# Designing a minibinder against a DUF190 protein

The target is a bacterial DUF190 domain-containing protein.

Target sequence: MDDAATLGQLEELAQRLGITVRYETLKGDGFPHSGGFCRIHGQDVVIINKKATGMEKMHVIIDALKRYDLSQVYILPSLRELLDVKNGQ

Starting binder sequence: SALEELIEILEEMIETLVENLVEAPKKAASKKKAKKKAKKLGGNFAFAFLVVAKEYLPKLSDKEKKRLKKLYKKNVKKAFKEFEKALKKAQ

The two are predicted to dock like this:
């Protein structure tokens, strides 16, 4: 499965968990960092650098998703190894 | 005020940074890898905060911007002190 398809699946999962996913850039020279998870007024947000590679974007979302208890959440089989989730739960 | 709102957001975002920094030594294979992860977390935090701050900064006076910079540095420094404590405990 390619990076773009995997990224889309991760974004969909994040949205189901109530995480706002934002793709942003800053003016000027390239900012070398990928982005991160934060809470803003109690809302969970993942801010991703538009200029990051597909792999870097995926890692940002994966790190954010790992903050959640995923044991009660349906996770596509293709994502389970990436998220370190056992038995497809 | 715009400054107070942004400071509140900064403090809320710092809580998340501290959580991530404290967890990094627990998951890392070595101190070197934990420090590399912490450096990435700091840079990623700076990016995220600047994105959020973008709409507030034009509303701040020069004095308010200087105060914000001091608070930012102080909060980030405190967060990395928590990282160092966690790094020692993971040994």
């Amino acid at each position: 499965m390619d990076d773009a398809a995997t990224l889309g699946q991760l974004e969909e999962l994040a949205q189901r968990l109530g995480i706002t996913v934002r793709y942003e850039t800053l003016k000027g020279d390239g900012f070398p960092h990928s982005g991160g998870f934060c809470r803003i007024h109690g809302q969970d947000v993942v801010i991703i650098n538009k200029k990051a590679t597909g792999m870097e974007k995926m890692h940002v979302i994966i790190d954010a998703l790992k903050r959640y208890d995923l044991s009660q959440v349906y996770i596509l089989p293709s994502l389970r190894e990436l998220l370190d989730v056992k038995n497809g739960q | 005020s715009a400054l107070e709102e942004l400071i509140e957001i900064l403090e809320e975002m710092i809580e998340t940074l501290v959580e991530n920094l404290v967890e990094a030594p627990k998951k890392a294979a070595s101190k070197k890898k934990a420090k590399k992860k912490a450096k990435k977390l700091g840079g990623n935090f700076a990016f995220a905060f600047l994105v959020v701050a973008k709409e507030y900064l034009p509303k701040l006076s020069d004095k308010e911007k200087k105060r914000l910079k001091k608070l930012y540095k102080k909060n980030v420094k405190k967060a990395f002190k928590e990282f160092e404590k966690a790094l020692k405990k993971a040994q």

All structures and binding outcomes described here are computed predictions, not measurements.

## The target's Gly35 loop and nearby strands

Trial 1. The starting binder is the first reference, the design a variant has to beat. Its Asn44 hydrogen-bonds to the backbone of target Ser34 and Gly35. Does the swap Asn44→Tyr improve predicted binding?

Result: No, predicted binding declines, and Asn44 stays. The tyrosine lies against target Ser34, Gly35, Gly36 and Val60 without those hydrogen bonds. The added packing probably cannot replace an amide matched to the loop's backbone.

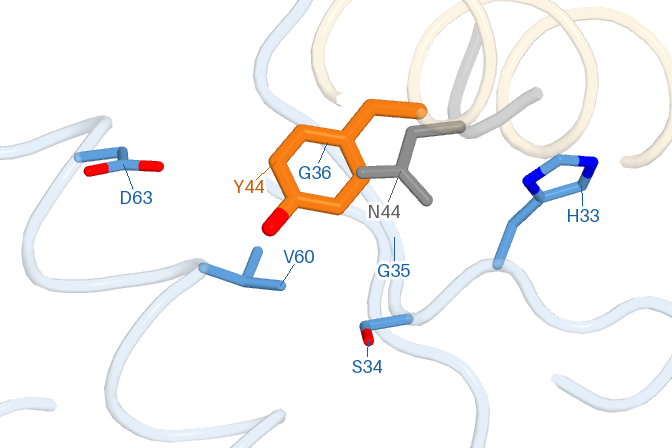
Asn44→Tyr, with the old side chain in gray, the new one in orange, and target residues including Ser34, Gly35, Gly36 and Val60 in blue. Dashes in these pictures mark polar contacts in a single prediction; only those that persist from model to model count as bonds in the text.

Trial 2. Binder Ile9 and Glu12 both touch target Ile40 and His41, Glu19 forms a salt bridge with target Arg67, and Ala48 rests on target Ile47. What is the likely effect of Ile9→Asn, Glu12→Gly, Glu19→Arg and Ala48→Met together?

Result: Likely no real change in predicted binding, so the reference stands. The binder shifts, and positions 9, 12 and 19 largely disengage, while Met48 spreads over target Gly35, Gly36, Cys38 and Ile47. New contacts in the shifted pose may offset the losses on helix 1.

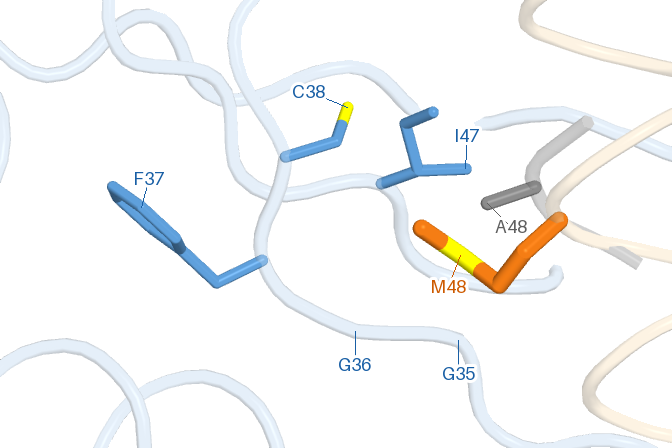
Ala48→Met beside target Gly35, Gly36, Cys38 and Ile47.

Trial 3. Val51, on binder helix 2, sits against target Glu24, Leu26 and Ile47. Would you expect Val51→Ala to destabilise the complex?

Result: No, the complex is predicted to be stabilised, and this variant becomes the reference. Ala51 keeps only the contact with target Glu24, so the contacts alone do not explain the gain. A smaller side chain may relieve crowding, and alanine also suits a helix better than valine does.

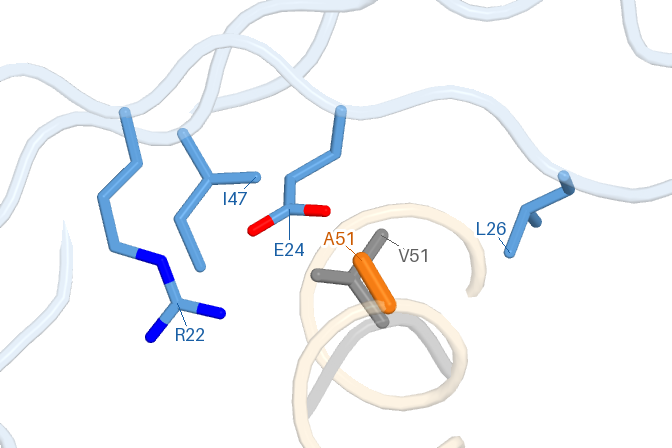
Val51→Ala with target Arg22, Glu24, Leu26 and Ile47.

## Binder helix 1 and the target's His41 loop

Trial 4. Binder Glu12 lies along target Arg39, Ile40 and His41 and hydrogen-bonds to the backbone of His41 and Gly42. Binder Glu5, Ala46 and Val52 only graze the target. Do Glu5→Ala, Glu12→Ala, Ala46→Lys and Val52→Ser together improve on the reference?

Result: No, predicted binding declines sharply. Ala12 cannot make the hydrogen bonds, binder Ile9 loses its packing, and binder Lys37 loses a salt bridge to target Asp63. A loosened hold on the loop is a plausible cause, though no swap is isolated.

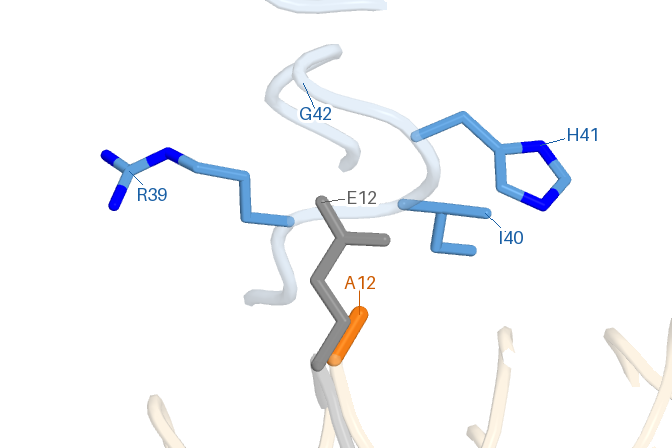
Glu12→Ala beside target Arg39, Ile40, His41 and Gly42.

Trial 5. Binder Glu12 holds the target's His41 loop and Glu19 pairs with target Arg67, while binder Lys27 and Glu55 have no lasting partner on the target. What is the likely effect of Glu12→Leu, Glu19→Arg, Lys27→Gln and Glu55→Met?

Result: A large loss in predicted binding. Leu12 merely brushes target Arg39, Arg19 brings a positive charge near target Arg67, and binder Ile9 disengages. Lost hydrogen bonds and charge repulsion probably outweigh some added packing by helix 2.

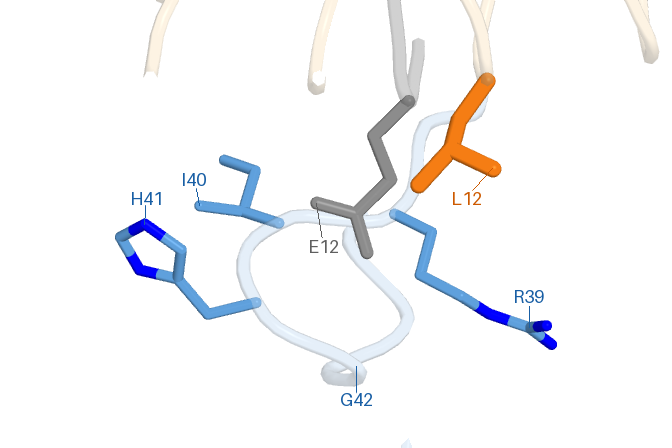
Glu12→Leu with target Arg39 through Gly42.

Trial 6. Binder Ile9 touches target Ile40 and His41, and Met13 touches target Cys38 and Ile40. Binder Lys27 and Ala29 do not engage the target. Would you expect Ile9→Leu, Met13→Val, Lys27→Leu and Ala29→Gln to destabilise the complex?

Result: Yes, the modelled complex is strongly destabilised. Leu9 retains only target Ile40, and the shorter Val13 only target Cys38. Both remain hydrophobic, which suggests that reach and shape matter here, although the other swaps may contribute.

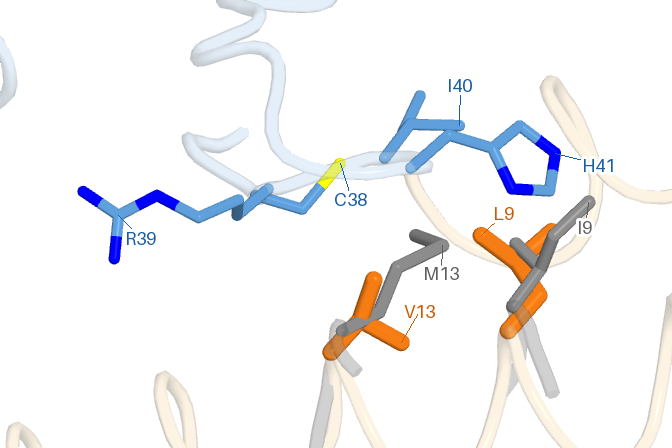
Met13→Val and Ile9→Leu near target Cys38, Ile40 and His41.

## The target's Leu26 region and binder helix 3

Trial 7. Binder Leu50 rests against target Leu26 and Phe31. Compared with the reference, does Leu50→His improve predicted binding?

Result: No, predicted binding is on a par, and Leu50 stays. His50 keeps target Leu26 but not Phe31, while binder Val52 picks up target Ile40. The histidine ring seems an adequate packing surface here.

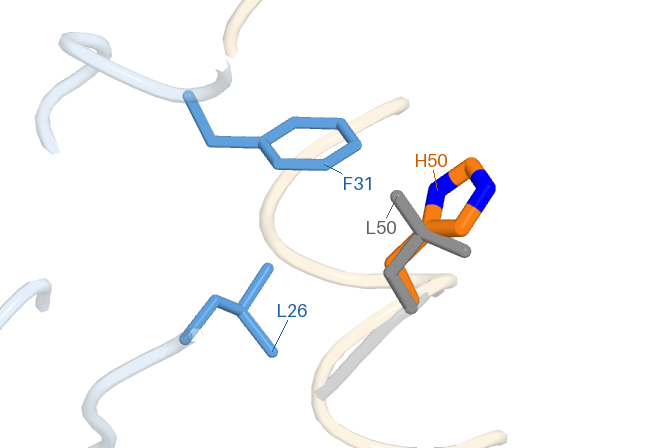
Leu50→His beside target Leu26 and Phe31.

Trial 8. Binder Ala51 touches target Glu24, with target Leu26 and Ile47 nearby. What is the likely effect of Ala51→Tyr?

Result: A large predicted loss in binding. The binder cannot be placed reliably on the target, so there are no new contacts to interpret. Since alanine also outperforms valine, an aromatic ring is probably too big for the space.

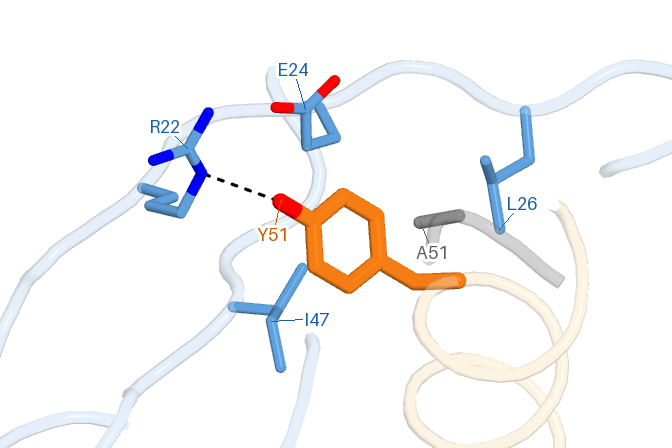
Ala51→Tyr with target Arg22, Glu24, Leu26 and Ile47.

Trial 9. Lys78, on binder helix 3, has no consistent contact with the target. Would you expect Lys78→Gln to destabilise the complex?

Result: No, predicted stability stays about the same, and the swap is not kept. Gln78 does not engage the target either, which probably explains why removing the charge matters so little.

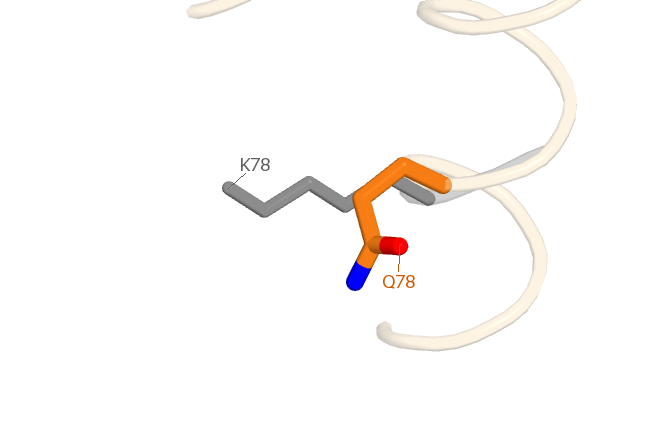
Lys78→Gln, with no target residue near enough to be drawn.

## Around target Phe37, Cys38 and Arg67

Trial 10. Binder Thr16 lies on target Phe37 and Cys38, Ile9 on target Ile40 and His41, and Glu19 pairs with target Arg67. Binder Gly43 skims target Phe31 and His33. Do Ile9→Leu, Thr16→Trp, Glu19→Tyr and Gly43→Tyr improve on the reference?

Result: No, predicted binding falls steeply. Trp16 and Tyr19 both lean on target Arg67, but the salt bridge is gone. Trp16 leaves target Cys38, and binder Phe47 and Ala48 lose target Ile47. The added rings may keep the helices from seating properly.

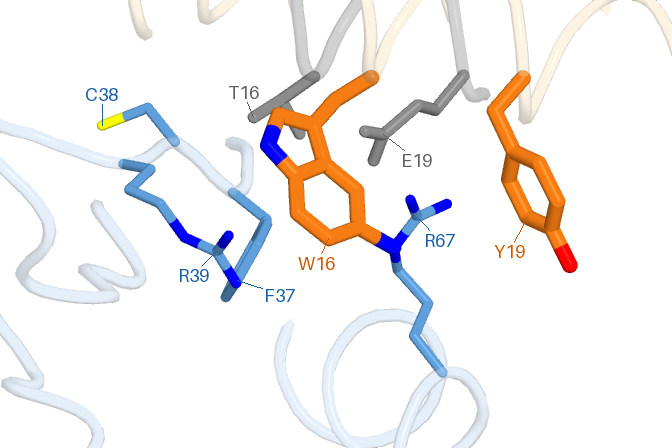
Thr16→Trp and Glu19→Tyr near target Phe37, Cys38 and Arg67.

Trial 11. Binder Asn20 hydrogen-bonds to target Arg67, and Asn44 to the target's Gly35 loop. Binder Thr16 touches target Phe37 and Cys38, while Glu5 grazes target His41. What is the likely effect of Glu5→Phe, Thr16→Tyr, Asn20→Lys and Asn44→Leu?

Result: A large loss in predicted binding, with no dependable arrangement of the complex. Any explanation rests on chemistry alone: leucine cannot make asparagine's hydrogen bonds, lysine may repel target Arg67, and tyrosine may crowd position 16.

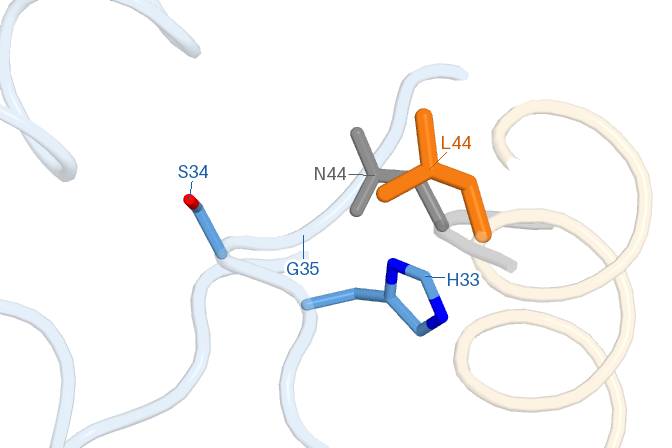
Asn44→Leu with target His33, Ser34 and Gly35.

Trial 12. Binder Thr16 carries a methyl and a hydroxyl group next to target Phe37 and Cys38. Would you expect Thr16→Val to destabilise the complex?

Result: No, the complex is predicted to be stabilised, and Val16 joins Ala51 in the reference. Valine keeps both contacts and adds target Arg39, while binder Val52 settles on target Ile40. Replacing the hydroxyl with a methyl preserves the shape and probably suits this largely nonpolar patch better.

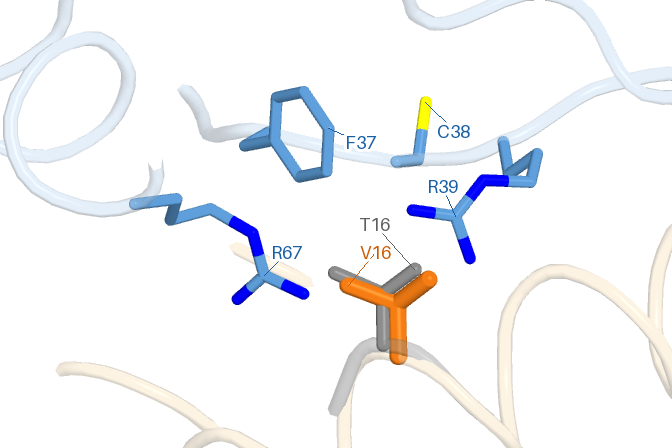
Thr16→Val beside target Phe37, Cys38, Arg39 and Arg67.

Trial 13. Binder Asn20 hydrogen-bonds to target Arg67, Ala48 touches target Ile47, and Lys33 has no regular target partner. Binder Lys54 forms a salt bridge with target Glu24 and a hydrogen bond to the backbone of target Thr25. Do Asn20→Asp, Lys33→Glu, Ala48→Ile and Lys54→Glu improve on the reference?

Result: Yes, predicted binding improves, and all four swaps enter the reference. Asp20 forms a salt bridge with target Arg67, and Ile48 covers target Gly35, Gly36, Cys38 and Ile47. However, Glu54 now sits near the like charge of target Glu24, and binder Phe47 loses target Ile47. The new packing and salt bridge may outweigh these costs, but no single swap can be credited.

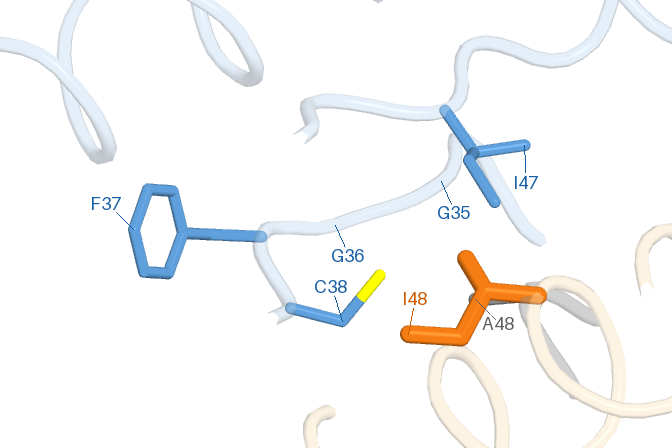
Ala48→Ile with target Gly35, Gly36, Cys38 and Ile47.

## The target's strands and flanking loops

Trial 14. Binder Asn44 still hydrogen-bonds to the backbone of target Ser34 and Gly35. What is the likely effect of Asn44→Thr?

Result: A predicted loss in binding. Thr44 makes only glancing contact with target His33, Gly35 and Gly36. As with tyrosine, the hydrogen bonds disappear, suggesting that a hydroxyl cannot reproduce the geometry of asparagine's amide.

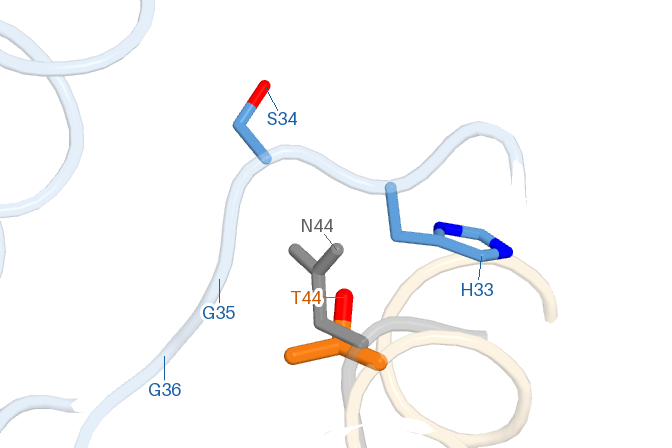
Asn44→Thr beside target His33 through Gly36.

Trial 15. Binder Phe47 touches target Glu24, Leu26, Gly35, Ile48 and Asn49, and the binder's own Ile48 covers the patch around target Gly36 and Cys38. Binder Glu12 holds the target's His41 loop, and Val52 meets target Ile40. Would you expect Glu12→Met, Phe47→Val, Ile48→Val and Val52→Trp to destabilise the complex?

Result: Yes, strong destabilisation is predicted. Met12 lacks the backbone hydrogen bonds, Val47 keeps only target Leu26 of its former partners, and Val48 loses target Gly36 and Cys38. New contacts, such as Trp52 with target Val45, apparently cannot make up for these combined losses.

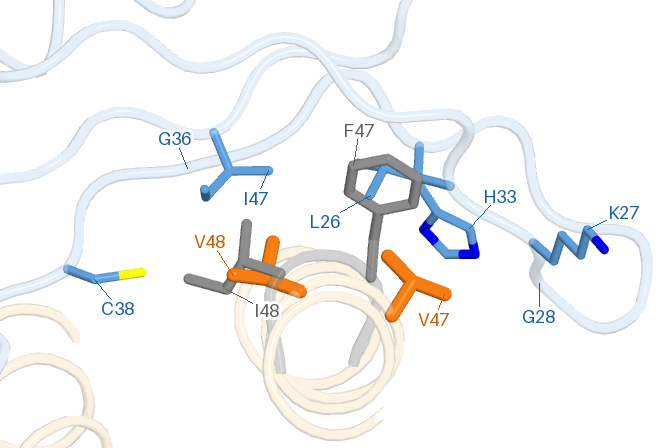
Binder Phe47→Val and Ile48→Val near target Leu26, His33, Gly36, Cys38 and Ile47.

Trial 16. Binder Ala51 still rests on target Glu24 alone. Compared with the reference, does Ala51→Met improve predicted binding?

Result: No, predicted binding declines greatly. Met51 touches target Glu24, Thr25, Leu26 and Ile47, so the wider contact does not account for the outcome. Together with valine and tyrosine, it suggests that bulk here hinders the close approach of helix 2.

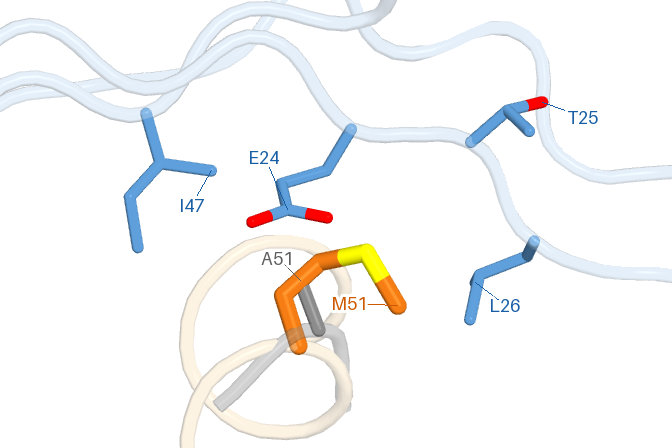
Ala51→Met with target Glu24, Thr25, Leu26 and Ile47.

Trial 17. Binder Glu12 runs along target Arg39 and Ile40 and bonds to the backbone of target His41 and Gly42. What is the likely effect of Glu12→Phe alone?

Result: A large loss in modelled binding. Phe12 lies on target Phe37, Cys38 and Arg39, the very contacts that binder Val16 now loses. The ring seems both to give up the loop's backbone and to displace a neighbour, although binder Glu5 and Tyr56 gain hydrogen bonds to target His41.

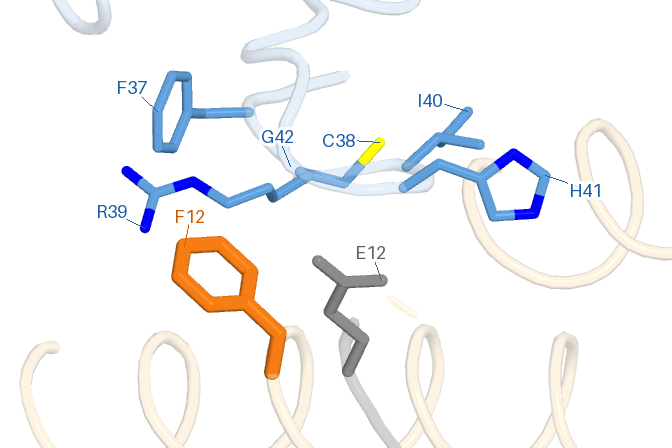
Glu12→Phe beside target Phe37 through Gly42.

Trial 18. Binder Ile48 lies across target Gly35, Gly36, Cys38 and Ile47. Would you expect Ile48→Arg to destabilise the complex?

Result: Yes, the computed complex is much less stable. Arg48 keeps those partners and hydrogen-bonds to the backbone of target Phe37, but binder Asn44 loses its bond to target Gly35 and binder Val52 leaves target Ile40. Fitting a long, charged side chain into this nonpolar patch is probably costly.

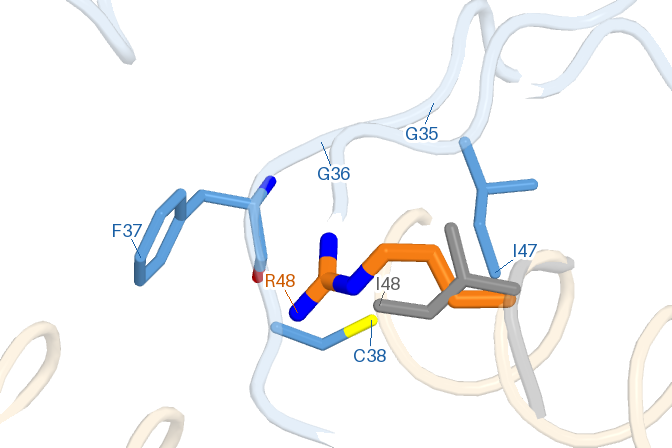
Binder Ile48→Arg with target Gly35, Gly36, Phe37, Cys38 and Ile47.

## The whole interface

The best design is the reference from trial 13, which is predicted to bind far better than the start. It carries Thr16→Val, Asn20→Asp, Lys33→Glu, Ala48→Ile, Val51→Ala and Lys54→Glu.

Final binder sequence: SALEELIEILEEMIEVLVEDLVEAPKKAASKKEAKKKAKKLGGNFAFIFLAVAEEYLPKLSDKEKKRLKKLYKKNVKKAFKEFEKALKKAQ

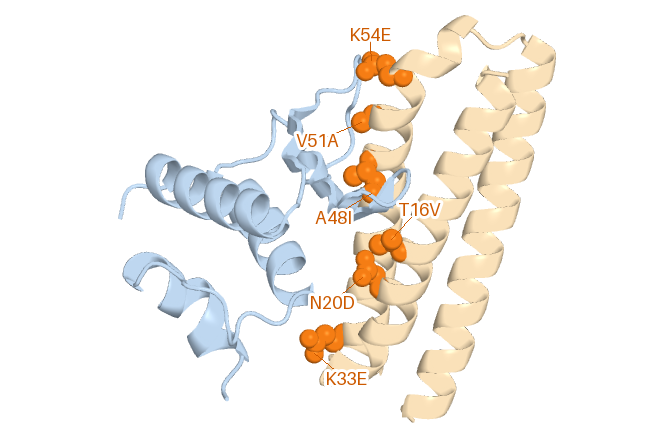
The whole final complex, with the target in pale blue, the binder in pale orange and the side chains that differ from the start as orange spheres.

The predictions favor polar side chains that bond to the target's loop backbones: binder Glu12 at target His41 and Gly42, and binder Asn44 at target Ser34 and Gly35. Every variant that replaces either fares worse, except for one with Gly12 among several swaps and a shifted pose. Acidic side chains at binder positions 19 and 20 appear to suit target Arg67, though that evidence comes from combined swaps.

Over the target's strands, the predictions favor hydrophobic side chains of fitting size. Binder position 16 does best with valine and position 51 with alanine, each supported by a single swap. Binder Ile9, Met13, Phe47 and Ile48 supply much of the remaining packing, while position 50 tolerates histidine. Binder Glu33 and Glu54 have no demonstrated benefit of their own.

The predictions argue against bulk at binder position 51, arginine at 48 and, less certainly, large rings at 16 or positive charges facing target Arg67. They also discourage trading the hydrogen bonds to the target's loops for extra packing.